The starting design was a minibinder of 66 residues: two helices joined by a long loop, with the loop and the second helix making most of the contact. Its target was an N-acetyltransferase from Thermomonosporaceae, an enzyme of the kind that moves an acetyl group from acetyl-CoA onto an amine. The structures and the binding outcomes described here were all computed, and only experiments could confirm them.

Target sequence: MGTHSATEEAEDLFLRSGERVGLRRVAAIDQEAFVDLSRRSESYFRPWILAPKTAAEFDRYVKRFDGVAAEGFVVCLLETKAMAGFVNINEIVRGPYQRGVIGYGAFVSGTGHGYMTEGLQLLLNYAFDDLGLHRVEADIQPDNHRSRKLVQRLRFRKEGFSPNFIKINGRWMDHERWAIVKEQN
Starting binder sequence: MSNKERIKARLREMIEILFEMLRELDPPGGYYFDPDSESDTDDAIRLRRNITELIALAYEMLQILA

Here is the predicted structure of the unmutated complex.
Amino acid sequence: MGTHSATEEAEDLFLRSGERVGLRRVAAIDQEAFVDLSRRSESYFRPWILAPKTAAEFDRYVKRFDGVAAEGFVVCLLETKAMAGFVNINEIVRGPYQRGVIGYGAFVSGTGHGYMTEGLQLLLNYAFDDLGLHRVEADIQPDNHRSRKLVQRLRFRKEGFSPNFIKINGRWMDHERWAIVKEQN
Amino acid sequence: MSNKERIKARLREMIEILFEMLRELDPPGGYYFDPDSESDTDDAIRLRRNITELIALAYEMLQILA
Repeated sequence: MGTHSATEEAEDLFLRSGERVGLRRVAAIDQEAFVDLSRRSESYFRPWILAPKTAAEFDRYVKRFDGVAAEGFVVCLLETKAMAGFVNINEIVRGPYQRGVIGYGAFVSGTGHGYMTEGLQLLLNYAFDDLGLHRVEADIQPDNHRSRKLVQRLRFRKEGFSPNFIKINGRWMDHERWAIVKEQN
Repeated sequence: MSNKERIKARLREMIEILFEMLRELDPPGGYYFDPDSESDTDDAIRLRRNITELIALAYEMLQILA
């Protein structure tokens, strides 16, 4: 059998690759591994985000990524292919705005190593260079200090504050608007 | 205020409303998934896509009136 090496197969699988991680589209085949990791990572997600924890929830999550208004990805280690976290881009508006809003979560296997910073940088490169977006936003609760530090490392700037902006677990929560705009020549 | 300026003001109001509708359909946050919104997933996907297209058109109309 003329098979490709694991490295060559990983390169074909990934939209973009960095030093240690690759970015690829989340797919139905990821259900079991994603749900397992999501359940094991719940203490890192609370109270900031809710991630799919059942097969049915994962299927609905993936279904939302229509390739036009939203796209979803996983960040994987290049060496092992293990998922380190998930990232997505939503509310993609074209025309003269060219903007999307990101979401992300690190699995327990992906915390403390800088993998999510590397993975989100790959997503930003994809958004600016491949999707042709001009602007990428993140909405972050003020008390979510880990998330705020992450987007600061990625050179997002805080642009504002939105009281009672997003409904989370039945309550409208305050958010800060963070954004990064593509540099012009 | 001219008719042109009145139309521009209304287009800006429409854009604000359309973004509010997006937040109601599928609260974004980017890192948020609400399992309680499952009942309209197919309809929500279609509406979200159409609303993003309407926002883009409203911005294009603002450029025409610039």

The binder's loop lay across several parts of the target. Binder Phe33 sat among target Ala51, Pro52, Glu57, Arg60 and Tyr61, while binder Tyr31 and Tyr32 reached toward the strands around Gly103 and Ile168. Much of the charge pairing involved a basic helix on the target: binder Asp26 paired with Arg64, and binder Asp42 with Lys63. The second helix ran along a target loop from Glu91 to Tyr97, touching it through Thr52, Ile55, Ala56, Tyr59 and Glu60. Each trial below changed one or two binder residues and was compared with the baseline, the best design up to that point.

The first trial put serine in place of Pro28, in the loop just after the first helix. The edited design was a better predicted binder and became the baseline. Pro28 had rested on target Ile166, whereas Ser28 made only slight contact with Arg64, Ile166 and Lys167. Its neighbor Pro27 now formed a backbone-to-backbone hydrogen bond with Lys167 and lay against Trp172. Losing the rigid proline ring may have let the loop settle closer, though the contacts cannot prove it.

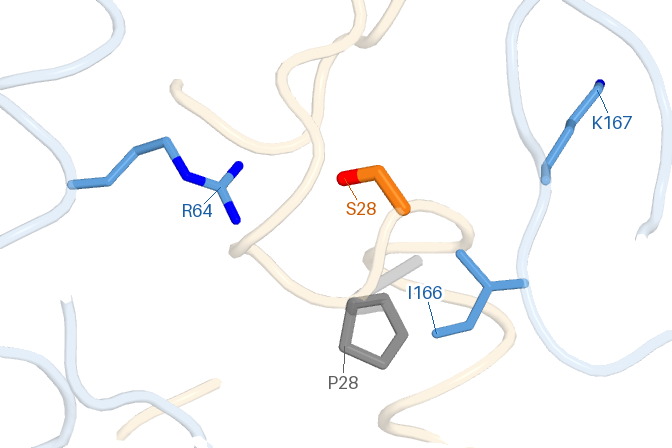
Serine in place of Pro28, with the old side chain in gray, the new one in orange and target residues Arg64, Ile166 and Lys167 in blue. Throughout, dashed lines are the polar contacts of just the one model drawn; the text follows the consensus of the predictions, so the two can differ.

The second trial tried glycine in place of Ala56, on the face of the second helix that met the target's loop. The modelled interaction stayed about as strong as before, so the baseline kept its alanine. Ala56 had touched target Arg94; Gly56 only grazed Val93 through Pro96. An alanine side chain is a single methyl group, so there was probably little to lose here.

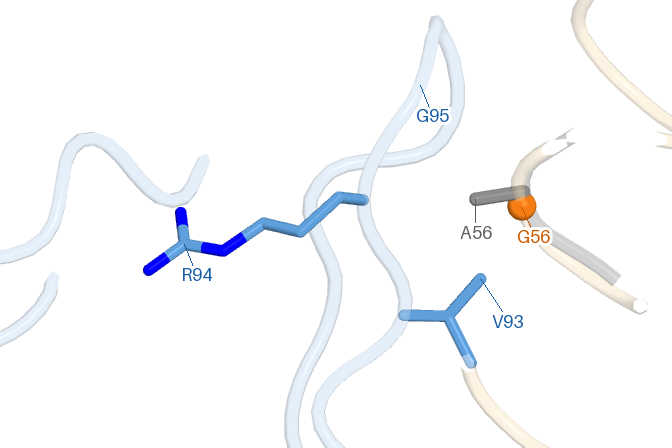
Glycine in place of Ala56, shown with target residues Val93, Arg94 and Gly95.

In the third trial, tyrosine replaced Ile45, near the start of the second helix. This edit was expected to reduce affinity, and the baseline was unchanged. Ile45 had nestled against target Lys63, Arg64 and Asp66. Tyr45 kept the first two and added a side-chain hydrogen bond to the backbone of Arg60, but nearby binder residues lost ground: Ser39 gave up a hydrogen bond to Arg64, and Asp40 gave up a backbone hydrogen bond to Lys63. The larger side chain probably crowded the loop beside it.

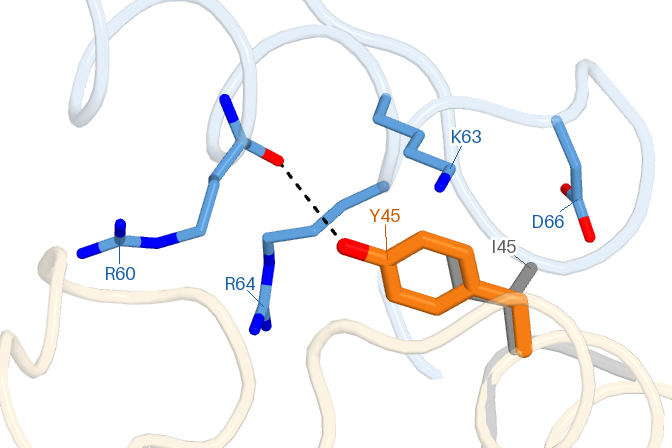
Tyrosine in place of Ile45, shown with target residues Arg60, Lys63, Arg64 and Asp66.

The fourth trial made two edits on the second helix, leucine in place of Thr52 and leucine in place of Tyr59. Together they were predicted to bind better, and both were carried forward. Thr52 had touched target Glu91 and Val93; Leu52 lay against Ala69 and Glu91. At position 59, leucine covered the same Pro96 and Tyr97 as tyrosine had. More nonpolar surface at position 52 may have helped, but the edits were never separated, so neither can claim the gain.

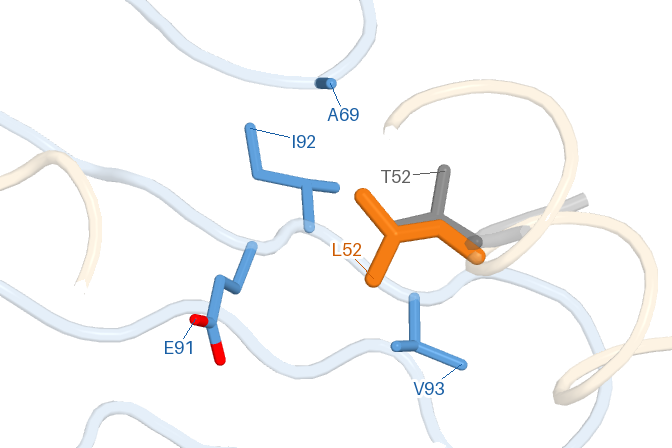
Leucine in place of Thr52, shown with target residues Ala69, Glu91, Ile92 and Val93.

The fifth trial placed lysine where Arg48 had been, in the middle of the second helix's contact face. Predicted affinity was essentially unchanged, and arginine stayed in the baseline. The arginine side chain had formed a hydrogen bond to the backbone of target Arg64, which the lysine did not. Both side chains are positively charged and both sat near that like-charged arginine, which may be why the exchange mattered so little.

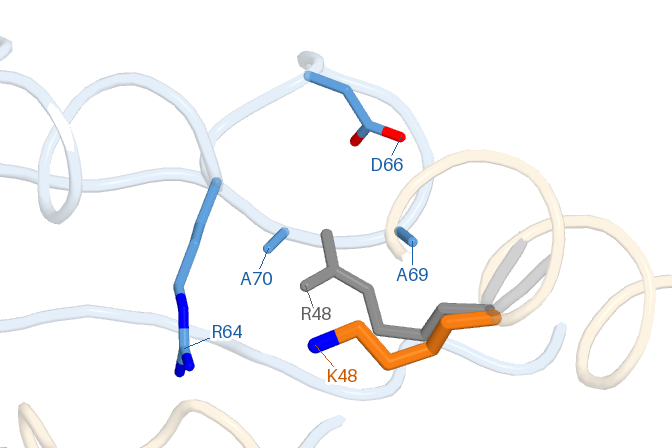
Lysine in place of Arg48, shown with target residues Arg64, Asp66, Ala69 and Ala70.

The sixth trial combined lysine in place of Tyr31, in the loop, with arginine in place of Leu52, on the second helix. The modelled interaction became far weaker, and both edits were dropped. In the baseline, Tyr31 had touched target Asn90, Val101 and Ile166 and formed a side-chain hydrogen bond to Asp139, while Leu52 had covered Ala69 and Glu91. The edited design had no reliably predicted placement, so its new contacts cannot be read. Two long, charged side chains may have suited these partly nonpolar sites badly, but which one did more harm is unknown.

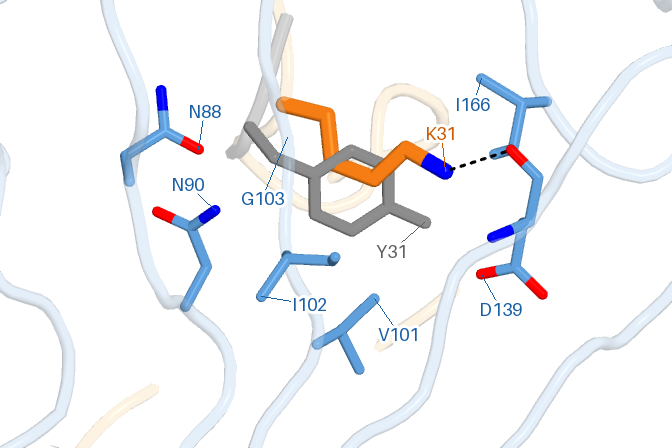
Lysine in place of Tyr31, shown with target residues Asn88, Asn90, Val101, Ile102, Gly103, Asp139 and Ile166.

The seventh trial returned to position 31, with isoleucine in place of Tyr31, and added isoleucine in place of Ser37, further along the loop. The pair was expected to enhance affinity, and it entered the baseline. Ile31 gave up the hydrogen bond to target Asp139 but lay against Val101, Ile102 and Gly103, and its backbone still bonded to Asn88. Position 37 kept its backbone hydrogen bond to Arg60. A nonpolar side chain plausibly suited the valine and isoleucine near position 31, although the gain belongs to the pair.

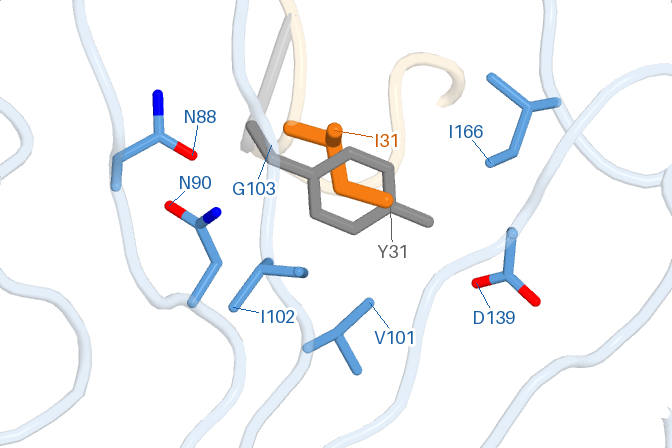
Isoleucine in place of Tyr31, shown with target residues Asn88, Asn90, Val101, Ile102, Gly103, Asp139 and Ile166.

In the eighth trial, asparagine took the place of Asp40, at the end of the loop beside the target's basic helix. The result was a poorer predicted binder, and aspartate was retained. Asp40 had formed a salt bridge with target Arg60 and a backbone hydrogen bond to Lys63. Asn40 still touched Arg60 and Arg64, and its side chain bonded to the backbone of Arg60. Asparagine is similar in size but uncharged, so the lost charge pairing is the likeliest reason.

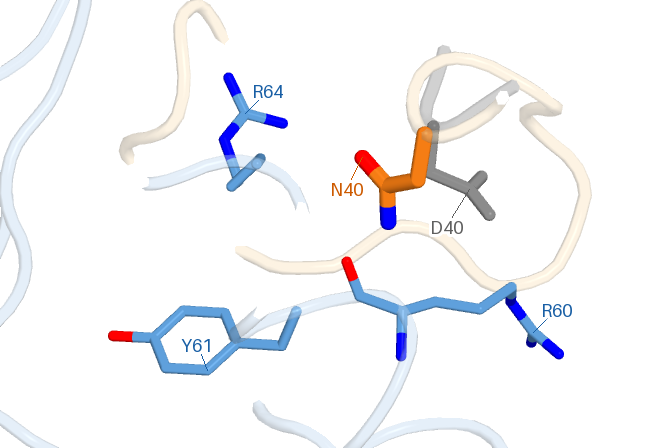
Asparagine in place of Asp40, shown with target residues Arg60, Tyr61 and Arg64.

The ninth trial set tryptophan in place of Arg23, near the end of the first helix. It was predicted to bind far worse, leaving the baseline as it was. Arg23 had paired its charge with target Glu91 while resting on Trp172. Trp23 stayed against Trp172 and formed a side-chain hydrogen bond to the backbone of Phe165, but it could not replace the salt bridge. That loss probably contributed to the large drop.

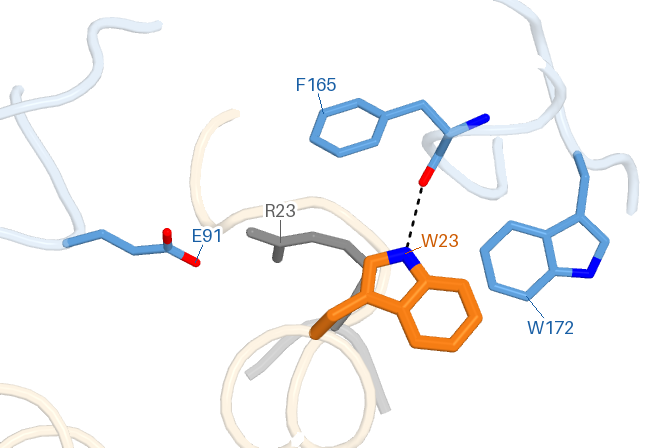
Tryptophan in place of Arg23, shown with target residues Glu91, Phe165 and Trp172.

The tenth trial paired leucine in place of Ile55 with lysine in place of Glu60, both on the second helix. The modelled interaction got weaker, and neither edit was kept. Leu55 touched target Val93 just as isoleucine had. Lys60 still lay on Pro96 but no longer on Gly95. These small differences do not clearly explain the result, nor do they show which edit was responsible.

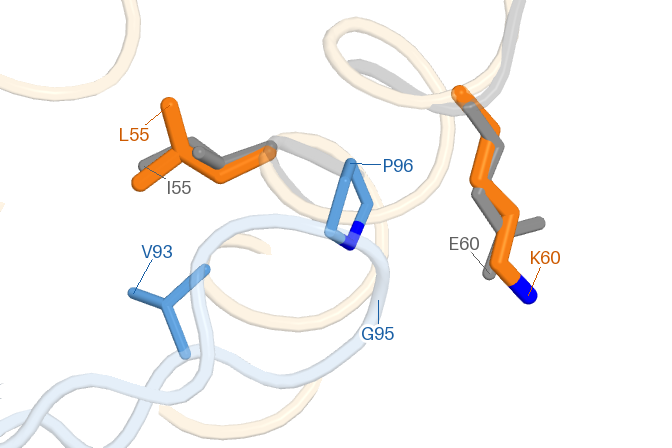
Lysine in place of Glu60 and leucine in place of Ile55, shown with target residues Val93, Gly95 and Pro96.

The eleventh trial substituted alanine for Ser39, in the loop shortly before the second helix. Predicted binding improved, and alanine joined the baseline. Neither side chain did more than brush target Arg64. Elsewhere, binder Arg48 gained contact with Ala69, while Ile31 lost its backbone hydrogen bond to Asn88. The contacts offer no clear reason for the improvement.

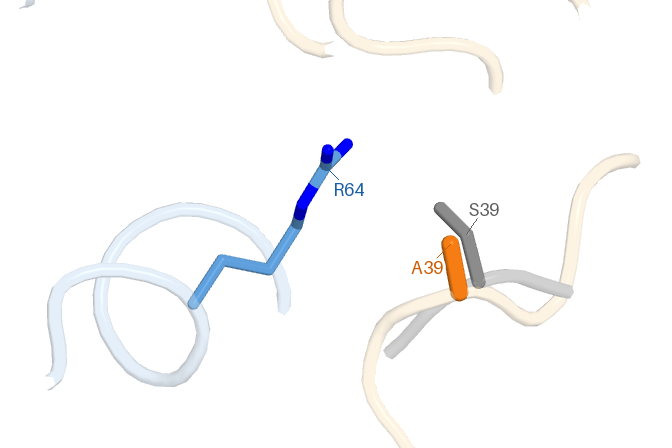
Alanine in place of Ser39, shown with target residue Arg64.

In the twelfth trial, tyrosine stood in for Glu38, the loop residue next door. The edit was expected to weaken binding, and glutamate remained. Glu38 had scarcely met target Arg60, whereas Tyr38 touched Arg60, Tyr61 and Arg64 and added hydrogen bonds to two of them. Yet Gly30 lost its backbone hydrogen bond to Asn90, and Ile37 lost its own to Arg60. The bulky ring may have gained local contact by pulling the loop out of place.

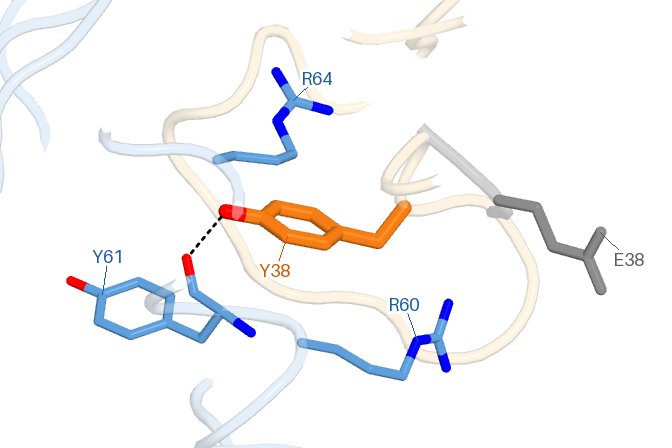
Tyrosine in place of Glu38, with the old binder laid onto the new pose, shown with target residues Arg60, Tyr61 and Arg64.

The thirteenth trial shortened the first helix's Leu22 to alanine. The design was predicted to bind less well, so leucine stayed. Leu22 had only skimmed target Glu91, and Ala22 made no steady contact at all. Binder Arg48 also lost its salt bridge with Asp66. Trimming the nonpolar side chain may have loosened the fit nearby, though so light a contact leaves that uncertain.

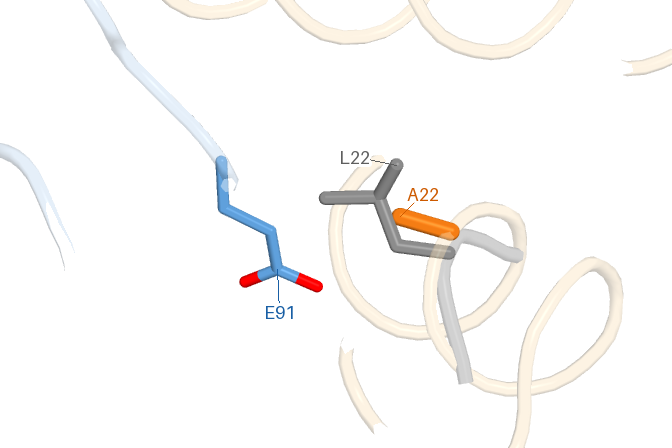
Alanine in place of Leu22, shown with target residue Glu91.

The fourteenth trial joined serine in place of Asp34 with tyrosine in place of Asp40, both in the loop. Together they made a poorer predicted binder, and both aspartates were kept. Asp34 had rested on target Leu50, a contact Ser34 did not hold. Tyr40 still touched Arg60 and Arg64, but the salt bridge with Arg60 was gone. As with asparagine, losing the negative charge at position 40 may have hurt, but serine's share cannot be separated.

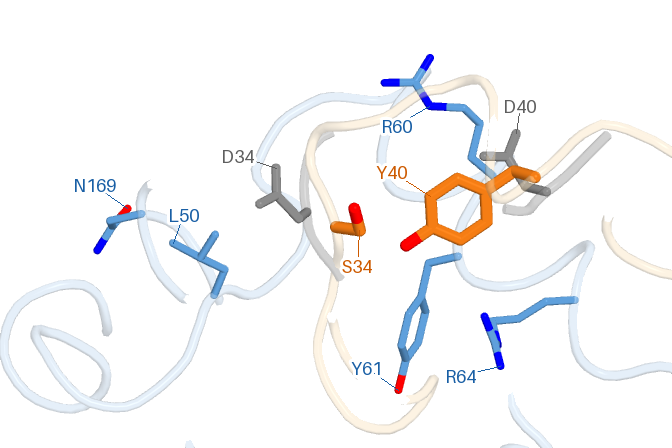
Tyrosine in place of Asp40 and serine in place of Asp34, shown with target residues Leu50, Arg60, Tyr61, Arg64 and Asn169.

The fifteenth trial put tyrosine in place of Glu60, toward the end of the second helix. Predicted affinity barely moved, and the baseline stood. Both side chains lay against target Gly95 and Pro96, and that shared contact may explain the similar outcome.

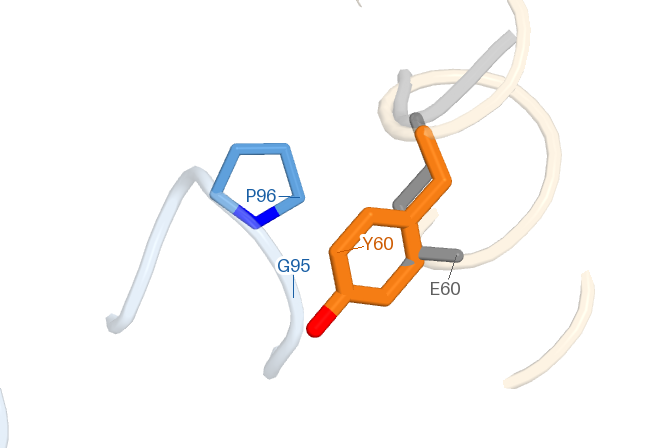
Tyrosine in place of Glu60, shown with target residues Gly95 and Pro96.

The best design overall was therefore the one from the eleventh trial. It carried Ser28, Ile31, Ile37, Ala39, Leu52 and Leu59, and was predicted to bind far better than the start.

Final binder sequence: MSNKERIKARLREMIEILFEMLRELDPSGGIYFDPDIEADTDDAIRLRRNILELIALALEMLQILA

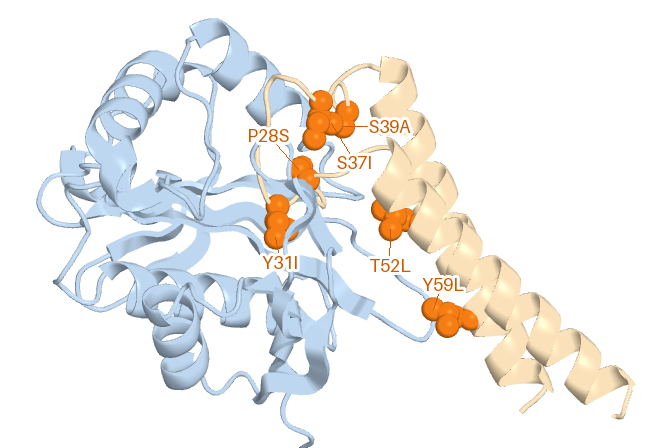
The whole final complex, with the target in pale blue, the binder in pale orange and the side chains that differ from the start as orange spheres.

For this target, the predictions favored a binder that matched charge at the edges and placed nonpolar side chains between. Position 40 wanted aspartate facing target Arg60: asparagine alone was worse, and tyrosine was worse alongside a second edit. Position 23 favored arginine, which could pair with Glu91, over tryptophan. Position 48 accepted either arginine or lysine. Asp26 and Asp42 also paired with the basic helix in the final model, but neither was tested.

Among the nonpolar positions, 45 favored isoleucine over tyrosine, and 22 favored leucine over alanine. Isoleucine at 31 and leucine at 52 and 59 belonged to successful pairs, so their individual value is less certain. Serine at 28 and alanine at 39 were favored on their own, even though their direct contacts were slight. Position 56 tolerated alanine or glycine, and position 60 glutamate or tyrosine.

The predictions advised against removing the charge at 23 or 40, and against bulky tyrosine at 38 or 45, even where it gained contacts. They also gave reason for caution about positive charge at 31 and 52 together, and about lysine at 60 combined with leucine at 55. The broader lesson was that a new contact helped only if the rest of the interface stayed in place.